A proline in a loop of the target, the small ribosomal subunit protein uS8c from flowering plants (Mesangiospermae), marked the binding site: both helices of a 76-residue minibinder met it. All structures and binding outcomes described here were predicted by computation, and none was measured.

Target sequence: MGRRILNDALRTMVNADRRGKATALLQPISGVMVSFLNIMKHRGYIKNFEVIDPHRVGKINVELHGRIKDCKALTYRQDLRAKEIEQYRIRMLPTRQWGYVVVTTPNGVLDHEEAIRQNVGGQVLGYFH

Starting binder: GEGGDVPLPGETREEHIVRLFAKIRSQFDVLEETIELLIEAIEDGNEEQQRSHIRFLRRLIPAIIRNIREFLRLLQ

Predicted starting complex, target first:
């Protein structure tokens, strides 16, 4: 999936959440998009999501509850070593108290807290807060 | 195995297998996206991004292989 396509899907979700919608429908989908949404669900930024018709062009229905301020995927990937993740987070997120950087790593798609805990770096996928 | 994925405290063998499978699936999703990004970088003539994705693949592919080997070991 192209960089713009992932970011456009995430923007659709954020716009729906800002408008107070109960759900948002995302397409086209990818495995890393599902992983990104799993992280958002774990961190309490979305209620739930469901993958519909995954055997062809699938869709994701996301259940929302108004907790997303912003969510973006980067247009290109930056390499980060494990020890650089915290400094990157401080630079990219508007507040130091909440928000997550999402990283593709050799251990899978992780948020910055999990990447630091596992001591693994990777490529920045995006962020949400 | 040495260097293999180990069970979490209190985790059954079956739970370990399921968790390892989920990790492998996530690694394959990352692999697919990284290959797509590498192809785009080649088409765009972006040598810096090509090197970045190749360097990342050189870390990712062995990690996948190790987890697949451990997964098969757990199924014995």
């Amino acid at each position: 999936m192209g960089r713009r396509i992932l970011n456009d899907a995430l923007r659709t979700m954020v716009n729906a959440d800002r408008r107070g919608k109960a759900t948002a429908l995302l397409q086209p989908i990818s495995g890393v998009m599902v992983s990104f949404l799993n992280i958002m669900k774990h961190r309490g930024y979305i209620k739930n999501f469901e993958v519909i018709d995954p055997h062809r062009v699938g869709k994701i229905n996301v259940e929302l509850h108004g907790r997303i301020k912003d969510c973006k995927a980067l247009t290109y990937r930056q390499d980060l070593r494990a020890k650089e993740i915290e400094q990157y987070r401080i630079r990219m997120l508007p507040t130091r108290q909440w928000g997550y950087v999402v990283v593709t790593t050799p251990n899978g798609v992780l948020d910055h807290e999990e990447a630091i805990r596992q001591n693994v770096g990777g490529q920045v996928l995006g962020y949400f807060h | 195995g040495e260097g293999g994925d180990v069970p979490l405290p209190g985790e059954t063998r079956e739970e370990h297998i399921v968790r390892l499978f989920a990790k492998i699936r996530s690694q394959f999703d990352v692999l697919e996206e990284t290959i797509e990004l590498l192809i785009e970088a080649i088409e765009d003539g972006n040598e810096e991004q090509q090197r970045s994705h190749i360097r990342f693949l050189r870390r990712l592919i062995p990690a996948i292989i190790r987890n697949i080997r451990e997964f098969l070991r757990l199924l014995q």

That proline, P106, lay against F56, R59, L60 and A63 of the binder's second helix. The first helix ran past target V109, G31 and V32 toward R3 and R77. Each mutant was made from the running best, initially the starting binder, and compared with it. All mutations were in the binder.

## D29Y and S52K

Pairing D29Y in the first helix with S52K in the second was predicted to leave binding about the same. Tyrosine rested on target G31, as aspartate had. Lysine replaced serine's hydrogen bonds to target D79 and Q123 with a salt bridge to D79, while binder R55 lost its own bridge there, possibly an even trade. Neither mutation was kept.

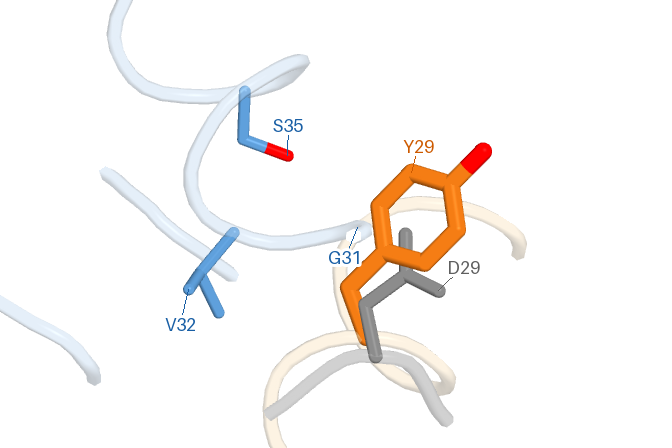
D29Y beside target G31, V32 and S35, with the old side chain gray, the new one orange and target residues blue. In every panel, a dashed line is a polar contact in that particular model; a bond that most other predictions lack is treated as absent in the text.

## E33R and Q49N

The mutant carrying E33R in the first helix and Q49N in the second was expected to be a far weaker binder and was discarded. Binder E33 had formed a salt bridge with target R77. Arginine kept the contact with target V32 and reached L125 but lost the bridge, plausibly leaving a positive charge too near R3 and R77. A new hydrogen bond from binder N49 to R77 did not rescue the pair.

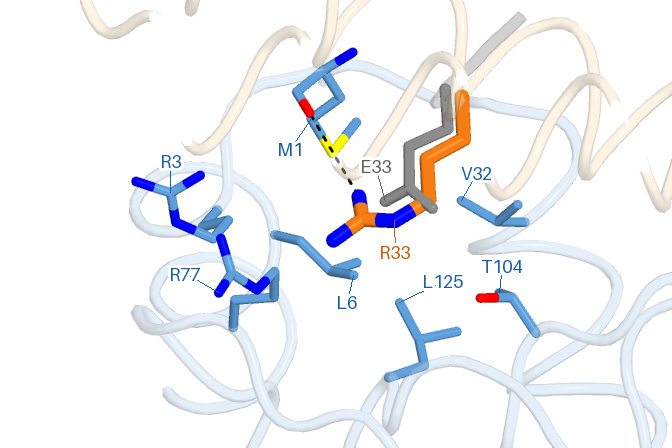
E33R among target R3, V32, R77 and L125.

## F56W

F56W, in the second helix, was predicted to impair binding, so phenylalanine stayed. Tryptophan still lay against target T105, P106, G122 and Q123 but no longer met T104. The larger ring may have fitted this surface less closely.

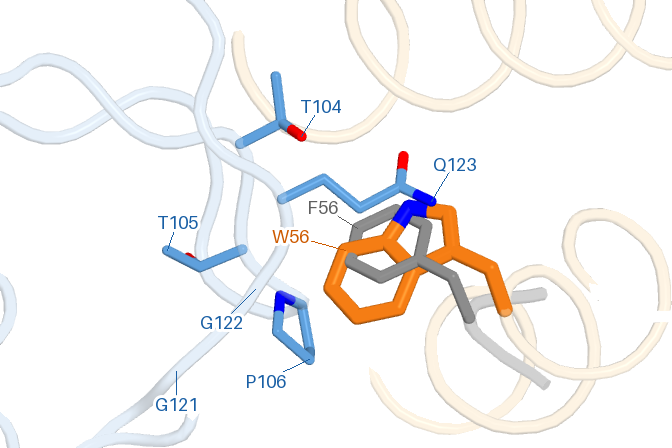
F56W against target T104, T105, P106, G122 and Q123.

## E33R and S52L

Combining E33R with S52L was predicted to impair binding severely, and both were dropped. The modelled placement was too uncertain for contacts to be read. The recurrence of E33R cast suspicion on the charge reversal, although it was never tested alone.

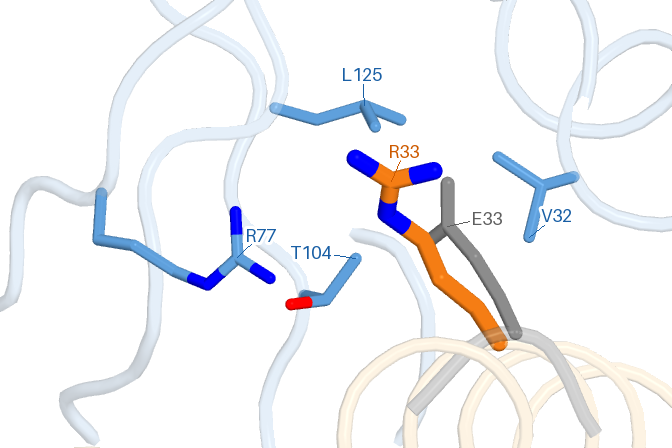
E33R with target V32, R77, T104 and L125.

## D29M and S52M

Little change in binding was expected from D29M with S52M, and the starting binder remained the running best. Binder M29 stayed on target G31. At position 52, methionine exchanged serine's hydrogen bonds for packing against target R77 and D79, perhaps of similar worth.

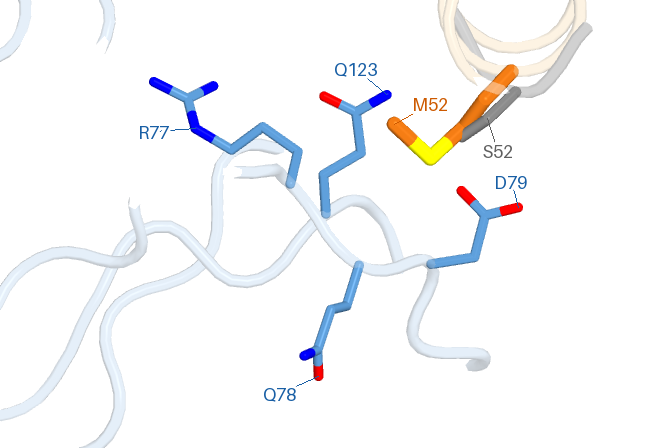
S52M near target R77, D79 and Q123.

## E36D and R55S

With E36D in the first helix and R55S in the second, predicted binding held about level, and neither was adopted. Binder E36 had only grazed target M1, and aspartate made no lasting contact. Serine gave up the salt bridge from binder R55 to target D79, which suggested that this bridge was dispensable.

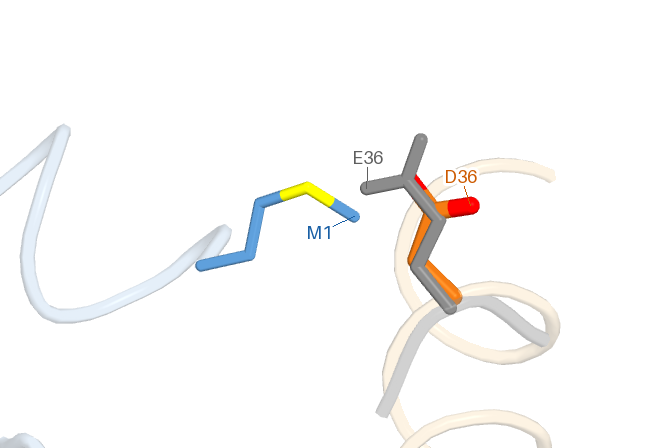
E36D near target M1.

## D29F

D29F alone was predicted to improve binding, and this mutant became the running best. Phenylalanine sat on target G31, as aspartate had. Glycine leaves backbone exposed, which a flat, nonpolar ring may cover better than a carboxylate. Tyrosine and methionine had brought no such gain, but each came with a second mutation. Nearby, binder V30 gained contact with target V109, and binder E33 moved its salt bridge from target R77 to R3.

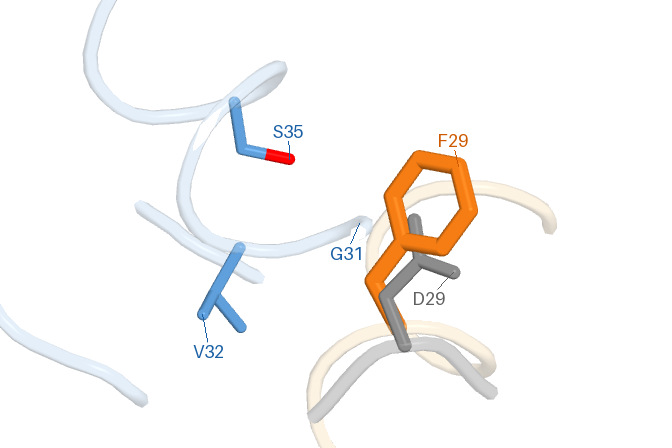
D29F beside target G31, V32 and S35.

## D44E

The D44E mutant, altered in the first helix, was expected to be a weaker binder and was set aside. Neither side chain touched the target consistently. Binder G1 lost its hydrogen bonds to target N107 and Q118, and binder V30 left target V109, but the contacts did not reveal how the mutation caused this.

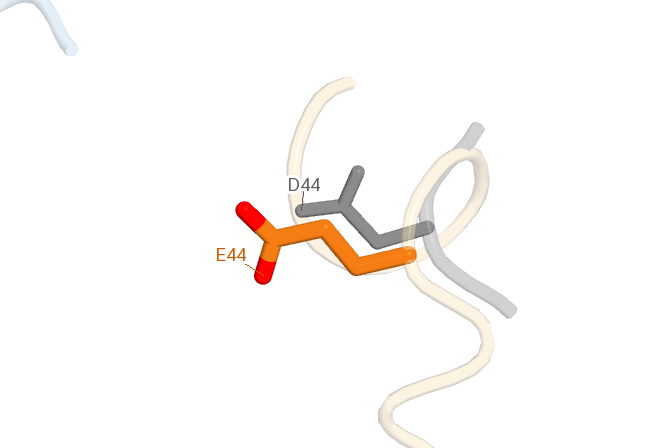
D44E, with no target residue close enough to be drawn.

## G4A and S26N

Together, G4A in the N-terminal loop and S26N in the first helix gave what was expected to be a stronger binder, and both entered the running best. Position 4 had no regular target contact before or after. Asparagine preserved serine's hydrogen bond to the backbone of target V109, added one to S35, and nestled against G108 and V109. Binder F29 also spread onto target V32 and V34. The contacts pointed toward S26N, though this mutant did not separate the mutations.

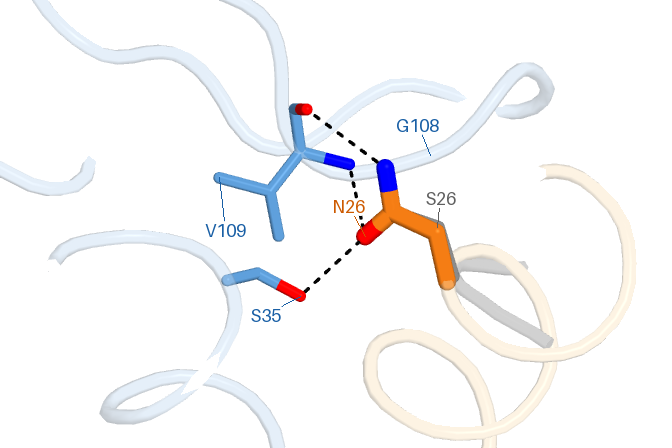
S26N with target S35, G108 and V109.

## A4G and F29D

The double reversion A4G and F29D was predicted to impair binding greatly and was rejected. Aspartate retained target G31 but not V32 or V34, and the binder's N-terminus let go of target P106, N107 and Q118. New polar contacts with target R77 and D79 did not compensate. The result fitted a role for the ring at position 29, although A4G may have contributed.

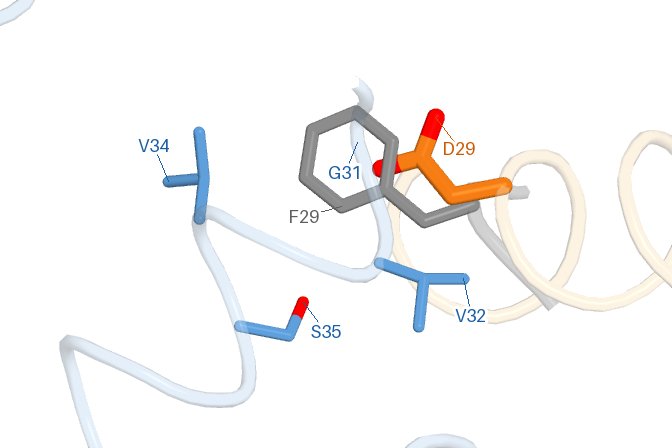
F29D beside target G31, V32, V34 and S35.

## F29M and E32Y

A weaker binder was expected from F29M with E32Y, both in the first helix, so the running best stood. Methionine reached target G31 but neither V32 nor V34. Binder E32 had only brushed G31, and tyrosine found no stable partner. Hydrophobicity alone may not have replaced the ring's shape, though E32Y could have shared responsibility.

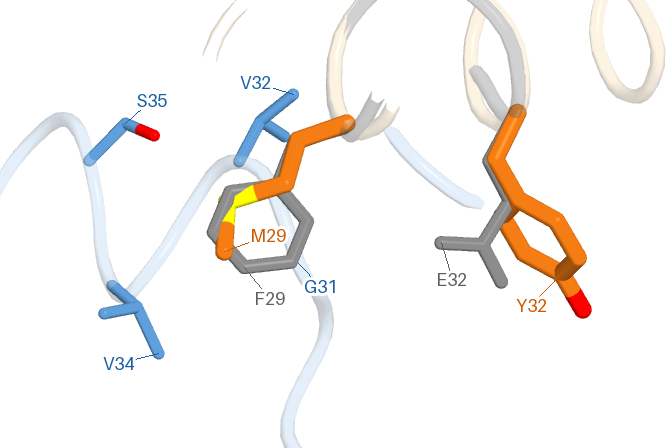
F29M and E32Y near target G31, V32, V34 and S35.

## Q49H

Q49H, in the second helix, left predicted binding essentially unchanged and was not retained. Histidine leaned on target R77, whereas glutamine had made no persistent contact. The extra packing against this flexible side chain apparently added little.

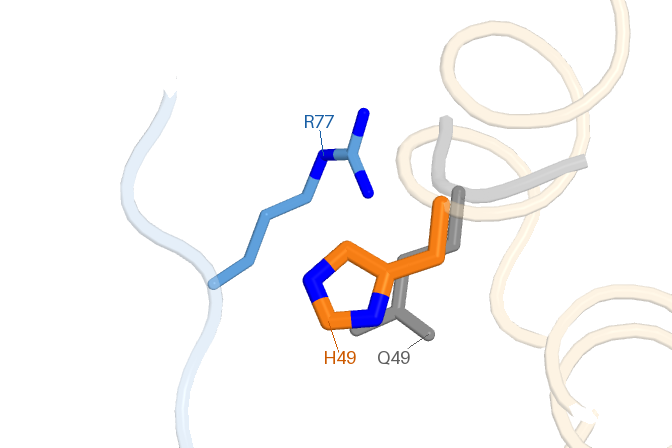
Q49H beside target R77.

## E48D

The E48D mutant, changed at the neighboring position, was expected to bind about as well as the running best, which it did not replace. The shorter aspartate lost glutamate's salt bridge to target R77. Exposed ion pairs compete with water, which may explain why the loss hardly registered.

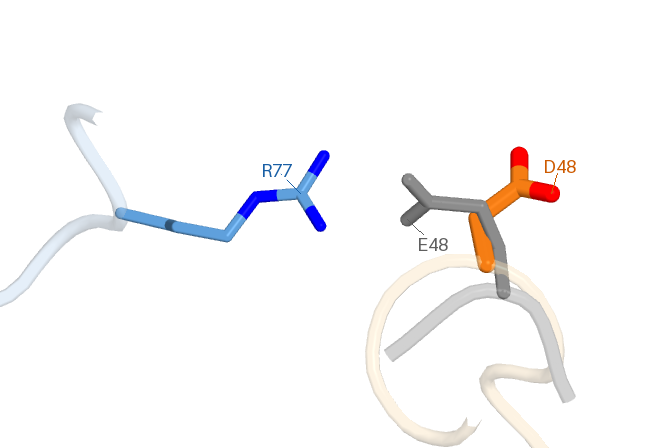
E48D beside target R77.

## F56V

F56V was predicted to impair binding sharply and was not kept. Phenylalanine had covered target T105 and P106, whereas valine touched only Q123. In the other helix, binder F29 lost target V34 and binder E33 lost target R3. Valine was probably too short to span the proline loop, and its branched side chain also suits helices poorly.

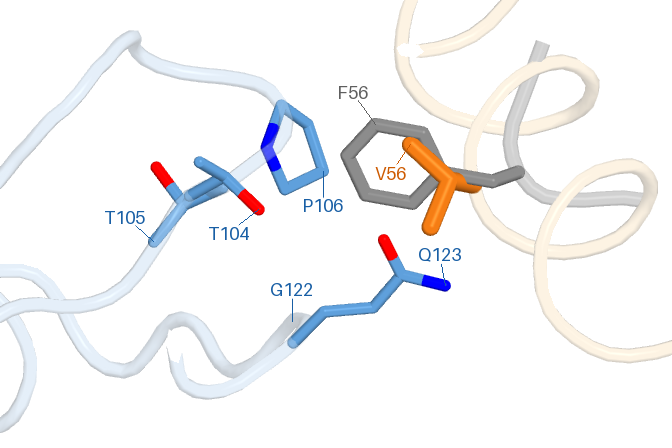
F56V against target T105, P106 and Q123.

## N26Q

N26Q yielded what was expected to be a much weaker binder, so asparagine remained. Glutamine still hydrogen-bonded to the backbone of target V109 but lost the bond to S35 and the close fit against G108 and V109. Binder F29 also slipped off target V32 and V34. One extra methylene seemed enough to unsettle this stretch of helix.

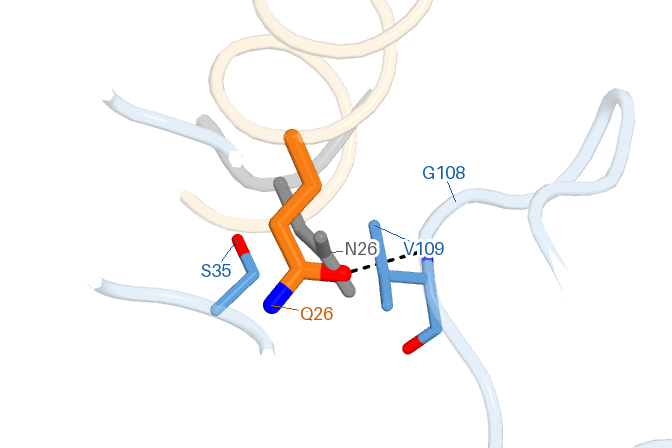
N26Q with target S35, G108 and V109.

## E40K

No appreciable change in binding was predicted for E40K in the first helix, and it was not carried forward. Glutamate had hydrogen-bonded to the backbone of target M1, while lysine held no contact. That bond to the very end of the target chain appeared to matter little.

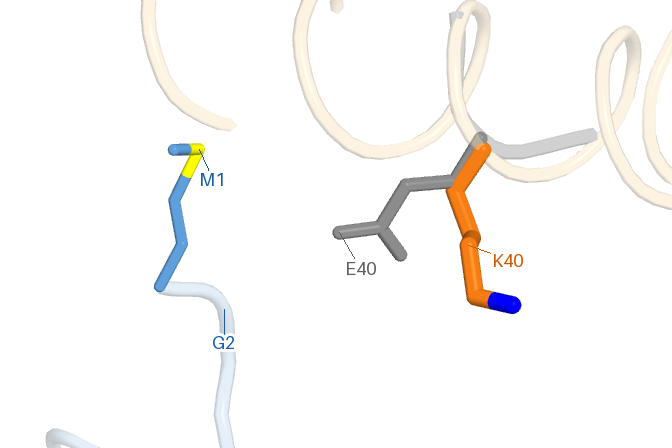
E40K near target M1 and G2.

## N26V

The N26V mutant was expected to be a far weaker binder and was discarded. Valine still lay against target G108 and V109 but could not hydrogen-bond to S35 or the V109 backbone. Binder F29 again lost target V32 and V34. Packing without the polar amide was apparently insufficient.

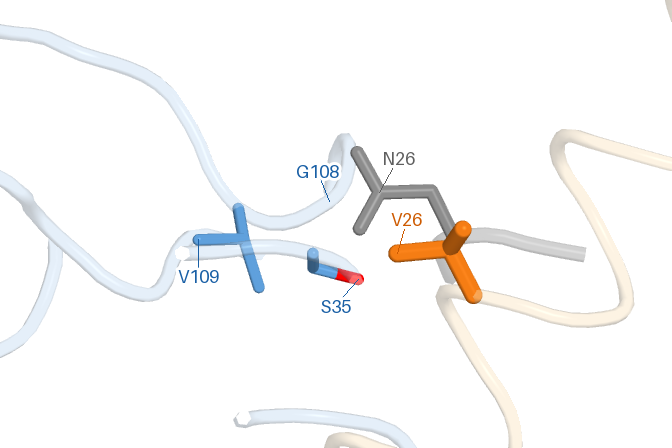
N26V with target S35, G108 and V109.

## The final design

The best design overall carried G4A, S26N and D29F. It was expected to be a far stronger binder than the start, and its interface was modelled with confidence.

Final binder: GEGADVPLPGETREEHIVRLFAKIRNQFFVLEETIELLIEAIEDGNEEQQRSHIRFLRRLIPAIIRNIREFLRLLQ

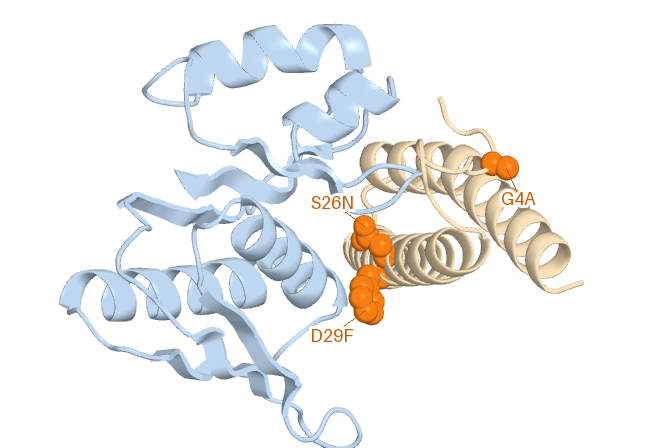
The whole final complex, with the target pale blue, the binder pale orange and the side chains changed by G4A, S26N and D29F as orange spheres.

## What this target wanted

In the binder's first helix, the predictions favored asparagine at 26, with the length and polarity to link target S35 and V109, and phenylalanine at 29, covering target G31, V32 and V34. They also supported keeping glutamate at 33 near target R3 and R77, though that evidence came from double mutants. In the second helix they favored phenylalanine at 56 against target T105 and P106. Binder Q27, V30, R59, L60 and A63 contacted the same loop but were never varied, and the value of A4 remained unresolved.

The predictions argued against glutamine or valine at binder position 26, aspartate at 29, probably arginine at 33, valine or, less severely, tryptophan at 56, and, for unclear reasons, glutamate at 44. Positions 36, 40, 48, 49, 52 and 55 each tolerated a substitution. Overall, predicted binding seemed to depend more on closely fitting side chains at 26, 29 and 56 than on those outlying polar contacts.